# Varying a minibinder against a Knr4/Smi1-like domain-containing protein

The target is a Knr4/Smi1-like domain-containing protein.

Target sequence: MYLGPPIERPDIDALQSSALSTLGIVLPESYVGFLSRHDGLAAAGVFLYSSTSRSYCDGGSALALVEMNLLARGQGSMGGYVELGESDMDCYVFEFATGRYQIRDKVAFDNVYEEFTSLDGLLGHIISLIEQHC

Starting minibinder sequence: SSHKEKEAKRMIKKMRKTIDHFKKKLKEGGGKLSPETISEVKKFMSIIQNYFEKIGLKEKEFVDAKKEMMDELDELLKNQ

Every structure and change in binding described here is computed, and none is measured.

1. The first swap, F44→Y, leaves predicted affinity about level with the starting design. In the binder's second helix, F44 rests against target loop residues M89 and V107, and tyrosine does the same. Elsewhere, binder T18 gains a hydrogen bond to target Y113 and binder I47 meets M89, while binder R10 stops packing against target H133. The added hydroxyl seems to bring no net benefit, and the starting design remains the current lead.

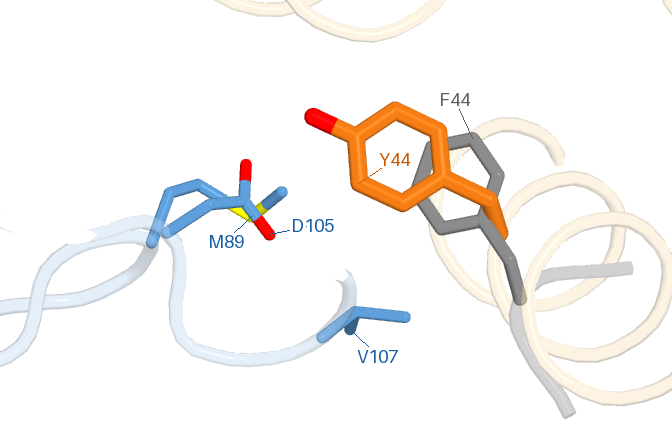
F44→Y, with the old side chain in gray, the new one in orange, and target M89, D105 and V107 in blue. These views use one predicted model apiece and draw its polar contacts as dashes; the text follows the consensus of the predictions, so the two can differ.

2. For K17→Q, the forecast is a gain in affinity. This first-helix position only grazes target Y113, whether it holds lysine or glutamine, so the contacts don't explain the gain. Glutamine stays polar but has no positive charge, which may suit this edge of the interface. The variant becomes the current lead.

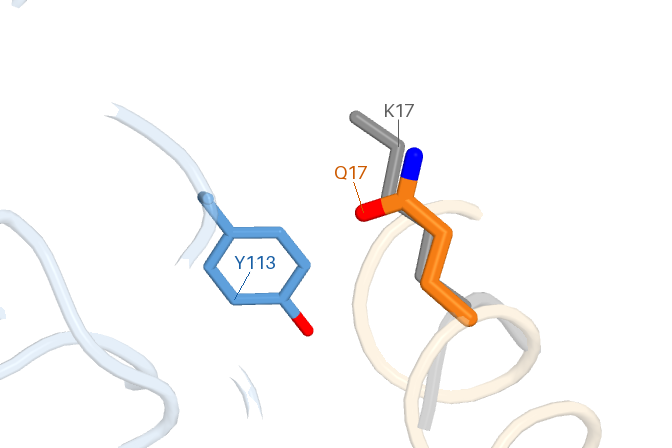
K17→Q beside target Y113.

3. The predicted effect of E40→D on binding is negative. From the second helix, E40 lies against target V107, whereas aspartate only brushes V107 and its neighbor A108. The charge is the same but the side chain is one carbon shorter, which suggests that reach matters here. The current lead keeps E40.

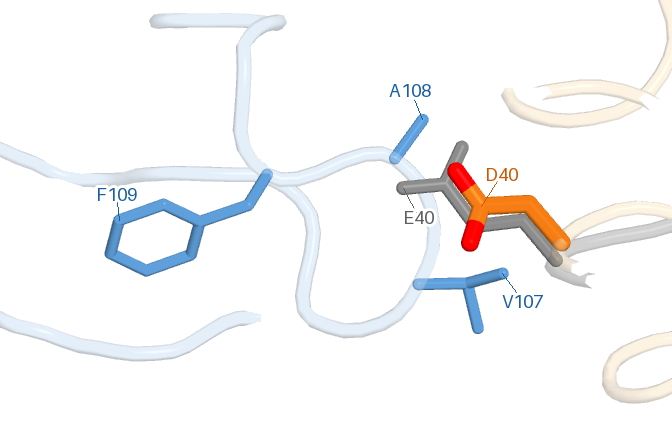
E40→D with target V107, A108 and F109.

4. With E40→R in place, the binder's modelled affinity falls steeply. Glutamate's contact with target V107 gives way to a complex that cannot be predicted reliably. Arginine has plenty of length, so reach alone appears insufficient, and its bulkier tip or reversed charge may be the trouble. Again E40 stays.

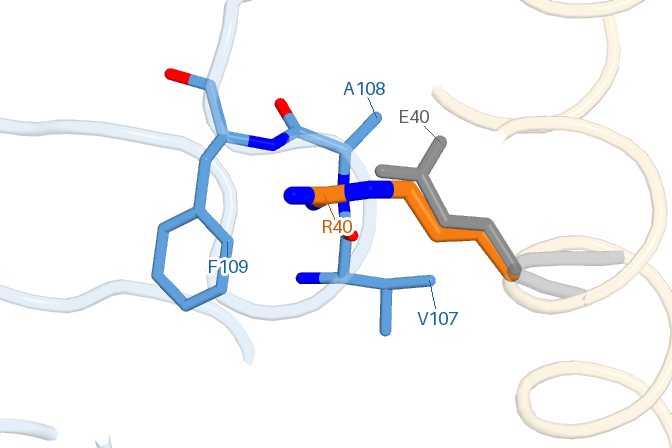
E40→R laid onto the earlier design's pose, near target V107, A108 and F109.

5. The H21→T variant should bind far less tightly than the current lead. H21, in the first helix, forms a hydrogen bond with target D110 and leans on the adjacent N111. With threonine, the binder has no dependable placement. Threonine can form hydrogen bonds too, but it is probably too short to stand in for the ring against this loop, and the swap is dropped.

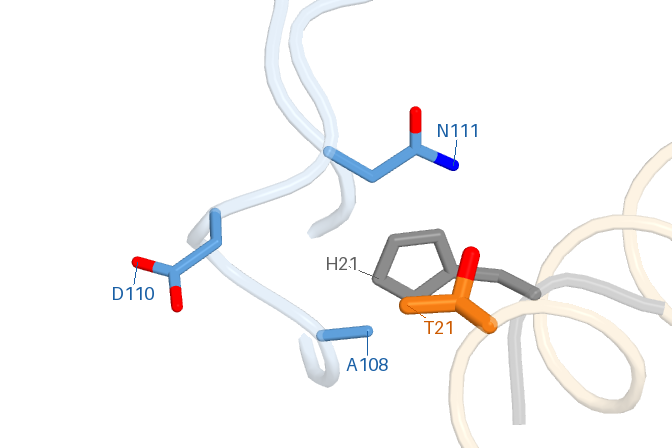
H21→T with target A108, D110 and N111.

6. H21→L registers a large drop in predicted affinity. Leucine is closer to histidine in size, yet its side chain cannot supply the hydrogen bond to target D110, and no convincing bound arrangement emerges. Hydrophobic bulk seems a poor substitute for a polar ring beside target D110 and N111. H21 is retained.

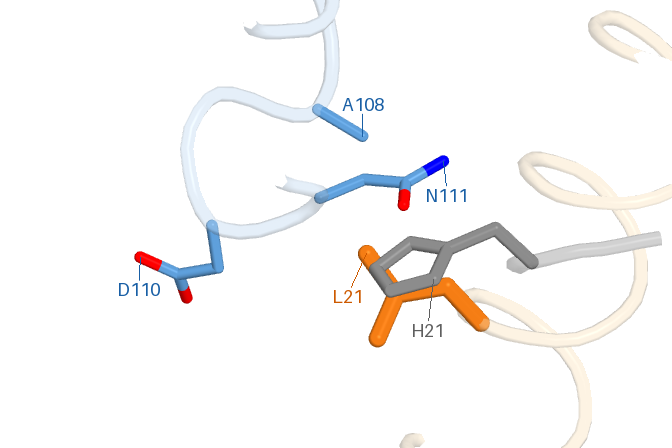
H21→L alongside target A108, D110 and N111.

7. The prediction for K43→N points to tighter binding. K43, in the second helix, skims target Q75, while asparagine makes no lasting contact with the target. Elsewhere, binder T18 and F22 both settle against target V107 as binder E40 loses its packing there. The benefit may come from that shift or from removing a positive charge. N43 joins Q17 in the current lead.

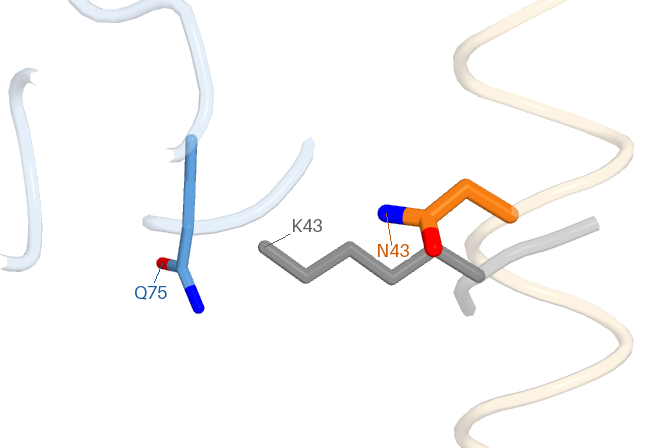
K43→N near target Q75.

8. The computed effect of K14→V on binding is strongly negative. This first-helix lysine does double duty, lying along target M89 and forming a salt bridge with target D90. The valine variant cannot be positioned with confidence. A short, uncharged side chain would forfeit the salt bridge, and valine's branching near the backbone may also weaken the helix. K14 stays.

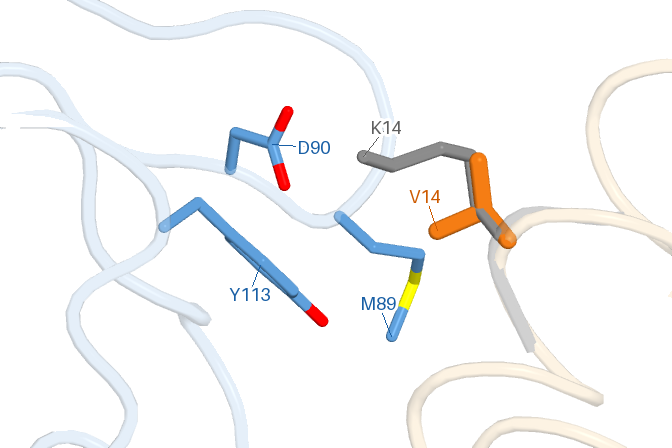
K14→V superimposed on the earlier design's pose, with target M89, D90 and Y113.

9. Where F44→L is made, predicted affinity climbs. Phenylalanine touches both target M89 and V107, while leucine keeps only V107. Around it, binder I47 picks up M89 and binder E40 returns to V107, though binder F22 lets go of that residue. A smaller hydrophobic side chain may let the second helix sit more comfortably than either aromatic ring does. The I47 contact is unlikely to be the whole story, since it also appears with tyrosine at this position. L44 is carried into the current lead.

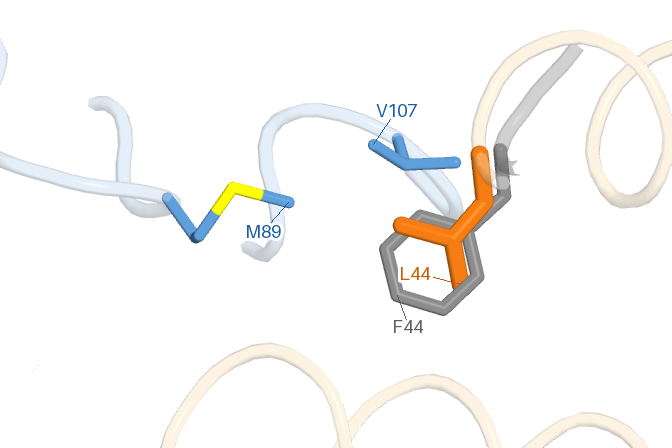
F44→L with target M89 and V107.

10. The K25→G variant is expected to hold the target much more weakly than the current lead. K25 reaches from the first helix to make a salt bridge with target D110, and with glycine there the binder's position becomes uncertain. Glycine both removes the charged side chain and tends to loosen helices, so either effect could contribute. The lysine is kept.

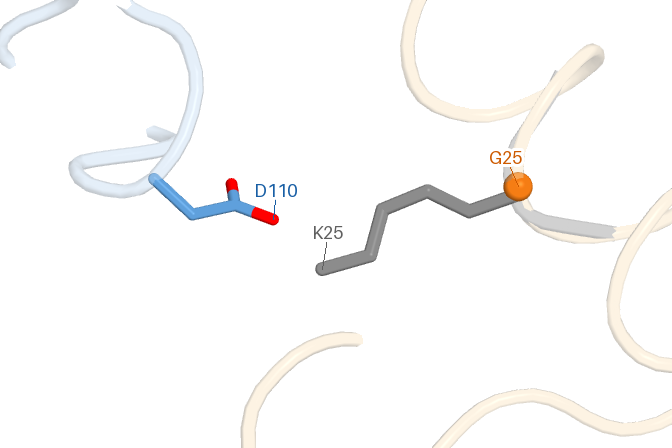
K25→G laid over the earlier design's pose, beside target D110.

11. Q17→M comes out roughly even in predicted affinity. Methionine nestles against target Y113, which glutamine hardly reaches. A flexible, sulfur-containing side chain is a reasonable partner for an aromatic ring, but the closer contact brings no evident advantage. The current lead keeps Q17.

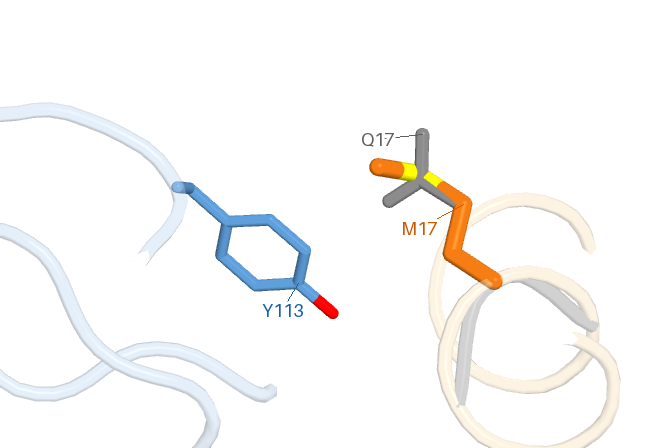
Q17→M next to target Y113.

12. For H21→K, the forecast is a heavy loss of affinity. Lysine could in principle pair with target D110, yet no trustworthy complex replaces the one in which histidine engages D110 and N111. Together with threonine and leucine, this suggests that the site depends on histidine's particular shape and hydrogen-bonding geometry, which a positive charge cannot replace. H21 remains.

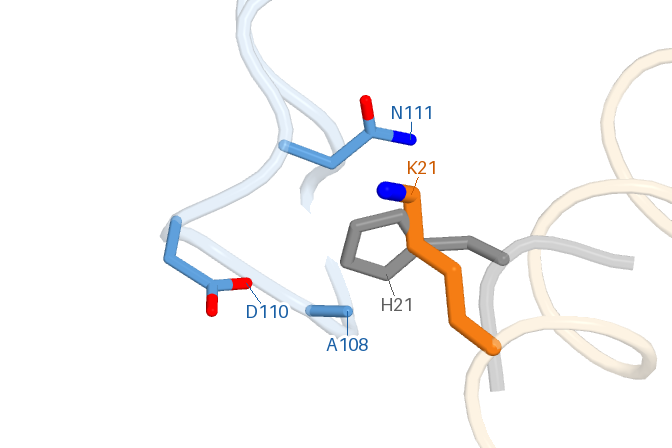
H21→K near target A108, D110 and N111.

13. The modelled effect of T18→V on binding is sharply negative. In the first helix, T18 sits against target D105 and V107 and hydrogen-bonds to D105, a strand residue. Valine has nearly the same shape and preserves the packing, but its methyl group cannot make the hydroxyl's bond. Meanwhile, binder M15 gains contact with target M89 and binder I47 loses it. The likeliest cost is leaving the D105 carboxylate beside a greasy group instead of a polar partner. T18 is kept.

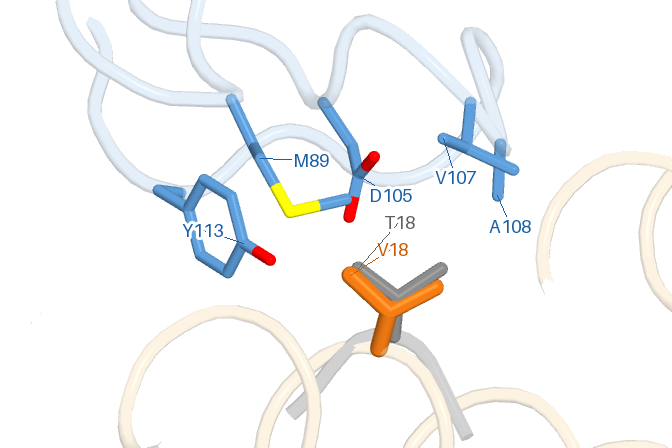
T18→V among target M89, D105, V107, A108 and Y113.

14. With E72→Q, the binder's predicted affinity is essentially preserved. Neither side chain makes sustained contact with the target from this third-helix position. Binder K14 gains some packing against target D90, but removing a charge away from the interface appears to matter little. The current lead is unchanged.

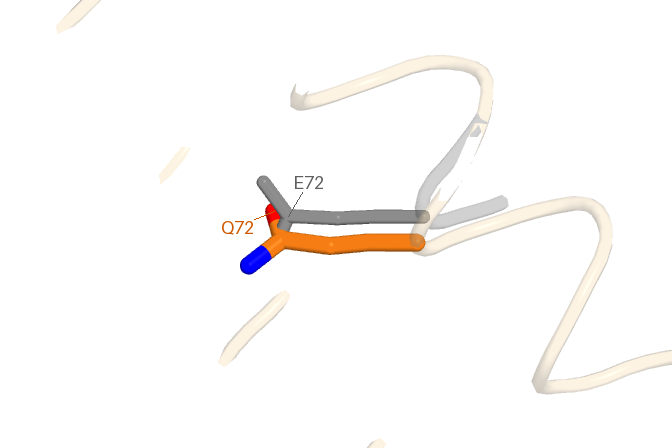
E72→Q, with no target residue close enough to draw.

15. The F22→R variant should bind much less tightly than the current lead. F22, in the first helix, presses against target A108, and the arginine variant yields no reliable binding geometry. Alanine's small nonpolar surface plausibly suits a phenyl ring while offering nothing to offset the burial of a charge. F22 stays.

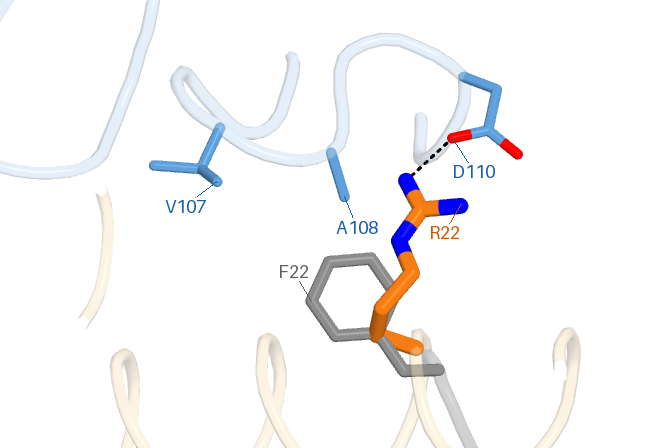
F22→R with target V107, A108 and D110.

16. Q17→N leaves computed affinity about flat. Asparagine makes fuller contact with target Y113 than glutamine does, while binder E7 comes near the similarly charged target D88 and binder I47 slips off target M89. Glutamine, methionine and asparagine all fare alike, so the earlier gain at this position may owe more to losing lysine than to any particular replacement. Q17 is retained.

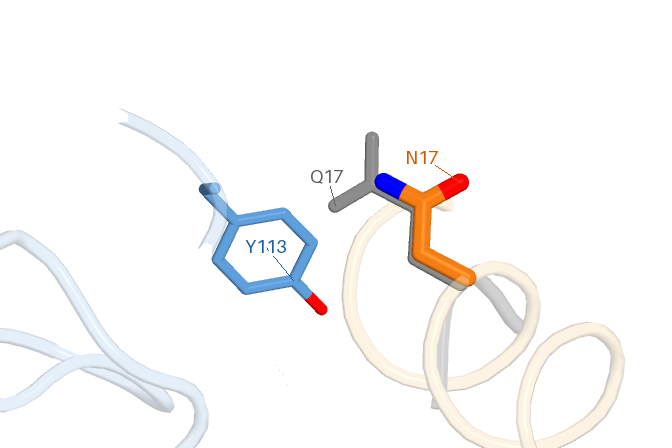
Q17→N alongside target Y113.

17. The prediction for S46→E is little or no change in affinity. Although this position lies in the second helix, beside binder I47, neither serine nor glutamate engages the target consistently. The new charge probably faces solvent, and the swap is not carried forward.

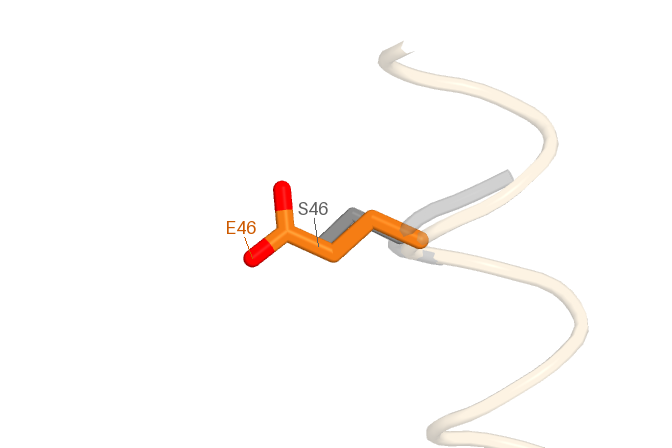
S46→E, with no target residue near enough to appear.

The best design overall is K17→Q/K43→N/F44→L, which has a confidently modelled interface and is predicted to bind far better than the starting design.

Final sequence: SSHKEKEAKRMIKKMRQTIDHFKKKLKEGGGKLSPETISEVKNLMSIIQNYFEKIGLKEKEFVDAKKEMMDELDELLKNQ

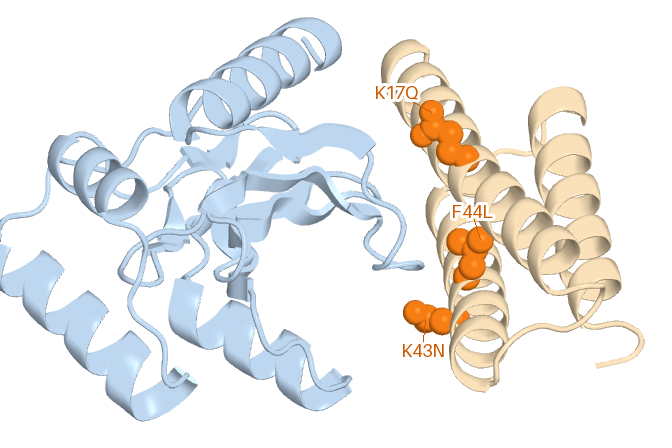
The whole final complex, with the target in pale blue, the binder in pale orange and the side chains of K17→Q/K43→N/F44→L as orange spheres.

For this target, the predictions favor a first helix that gives the acidic residues well-matched partners. Binder K14 and K25 supply long, positive side chains for salt bridges to target D90 and D110, respectively. Binder T18 offers a small hydroxyl-bearing side chain to target D105, and binder H21 presents a polar ring to target D110 and N111. Binder R10 also pairs with target D88 and hydrogen-bonds to target H133, although no variant tests its importance.

The predictions also favor nonpolar cover for the target's loops: binder F22 on target A108, leucine in preference to an aromatic ring at binder position 44 against target V107, and the untested binder M11 and I47 on target M89. At binder position 40, glutamate is preferred to aspartate or arginine, despite lying near target D110. At the fringe, binder positions 17 and 43 do better with the neutral side chains tried than with lysine, while positions 46 and 72 tolerate their swaps.

The changes to avoid, going by predicted binding, are removing the salt-bridging lysines, replacing H21, trading the T18 hydroxyl for a methyl, shortening E40, and putting arginine at binder position 22 or 40.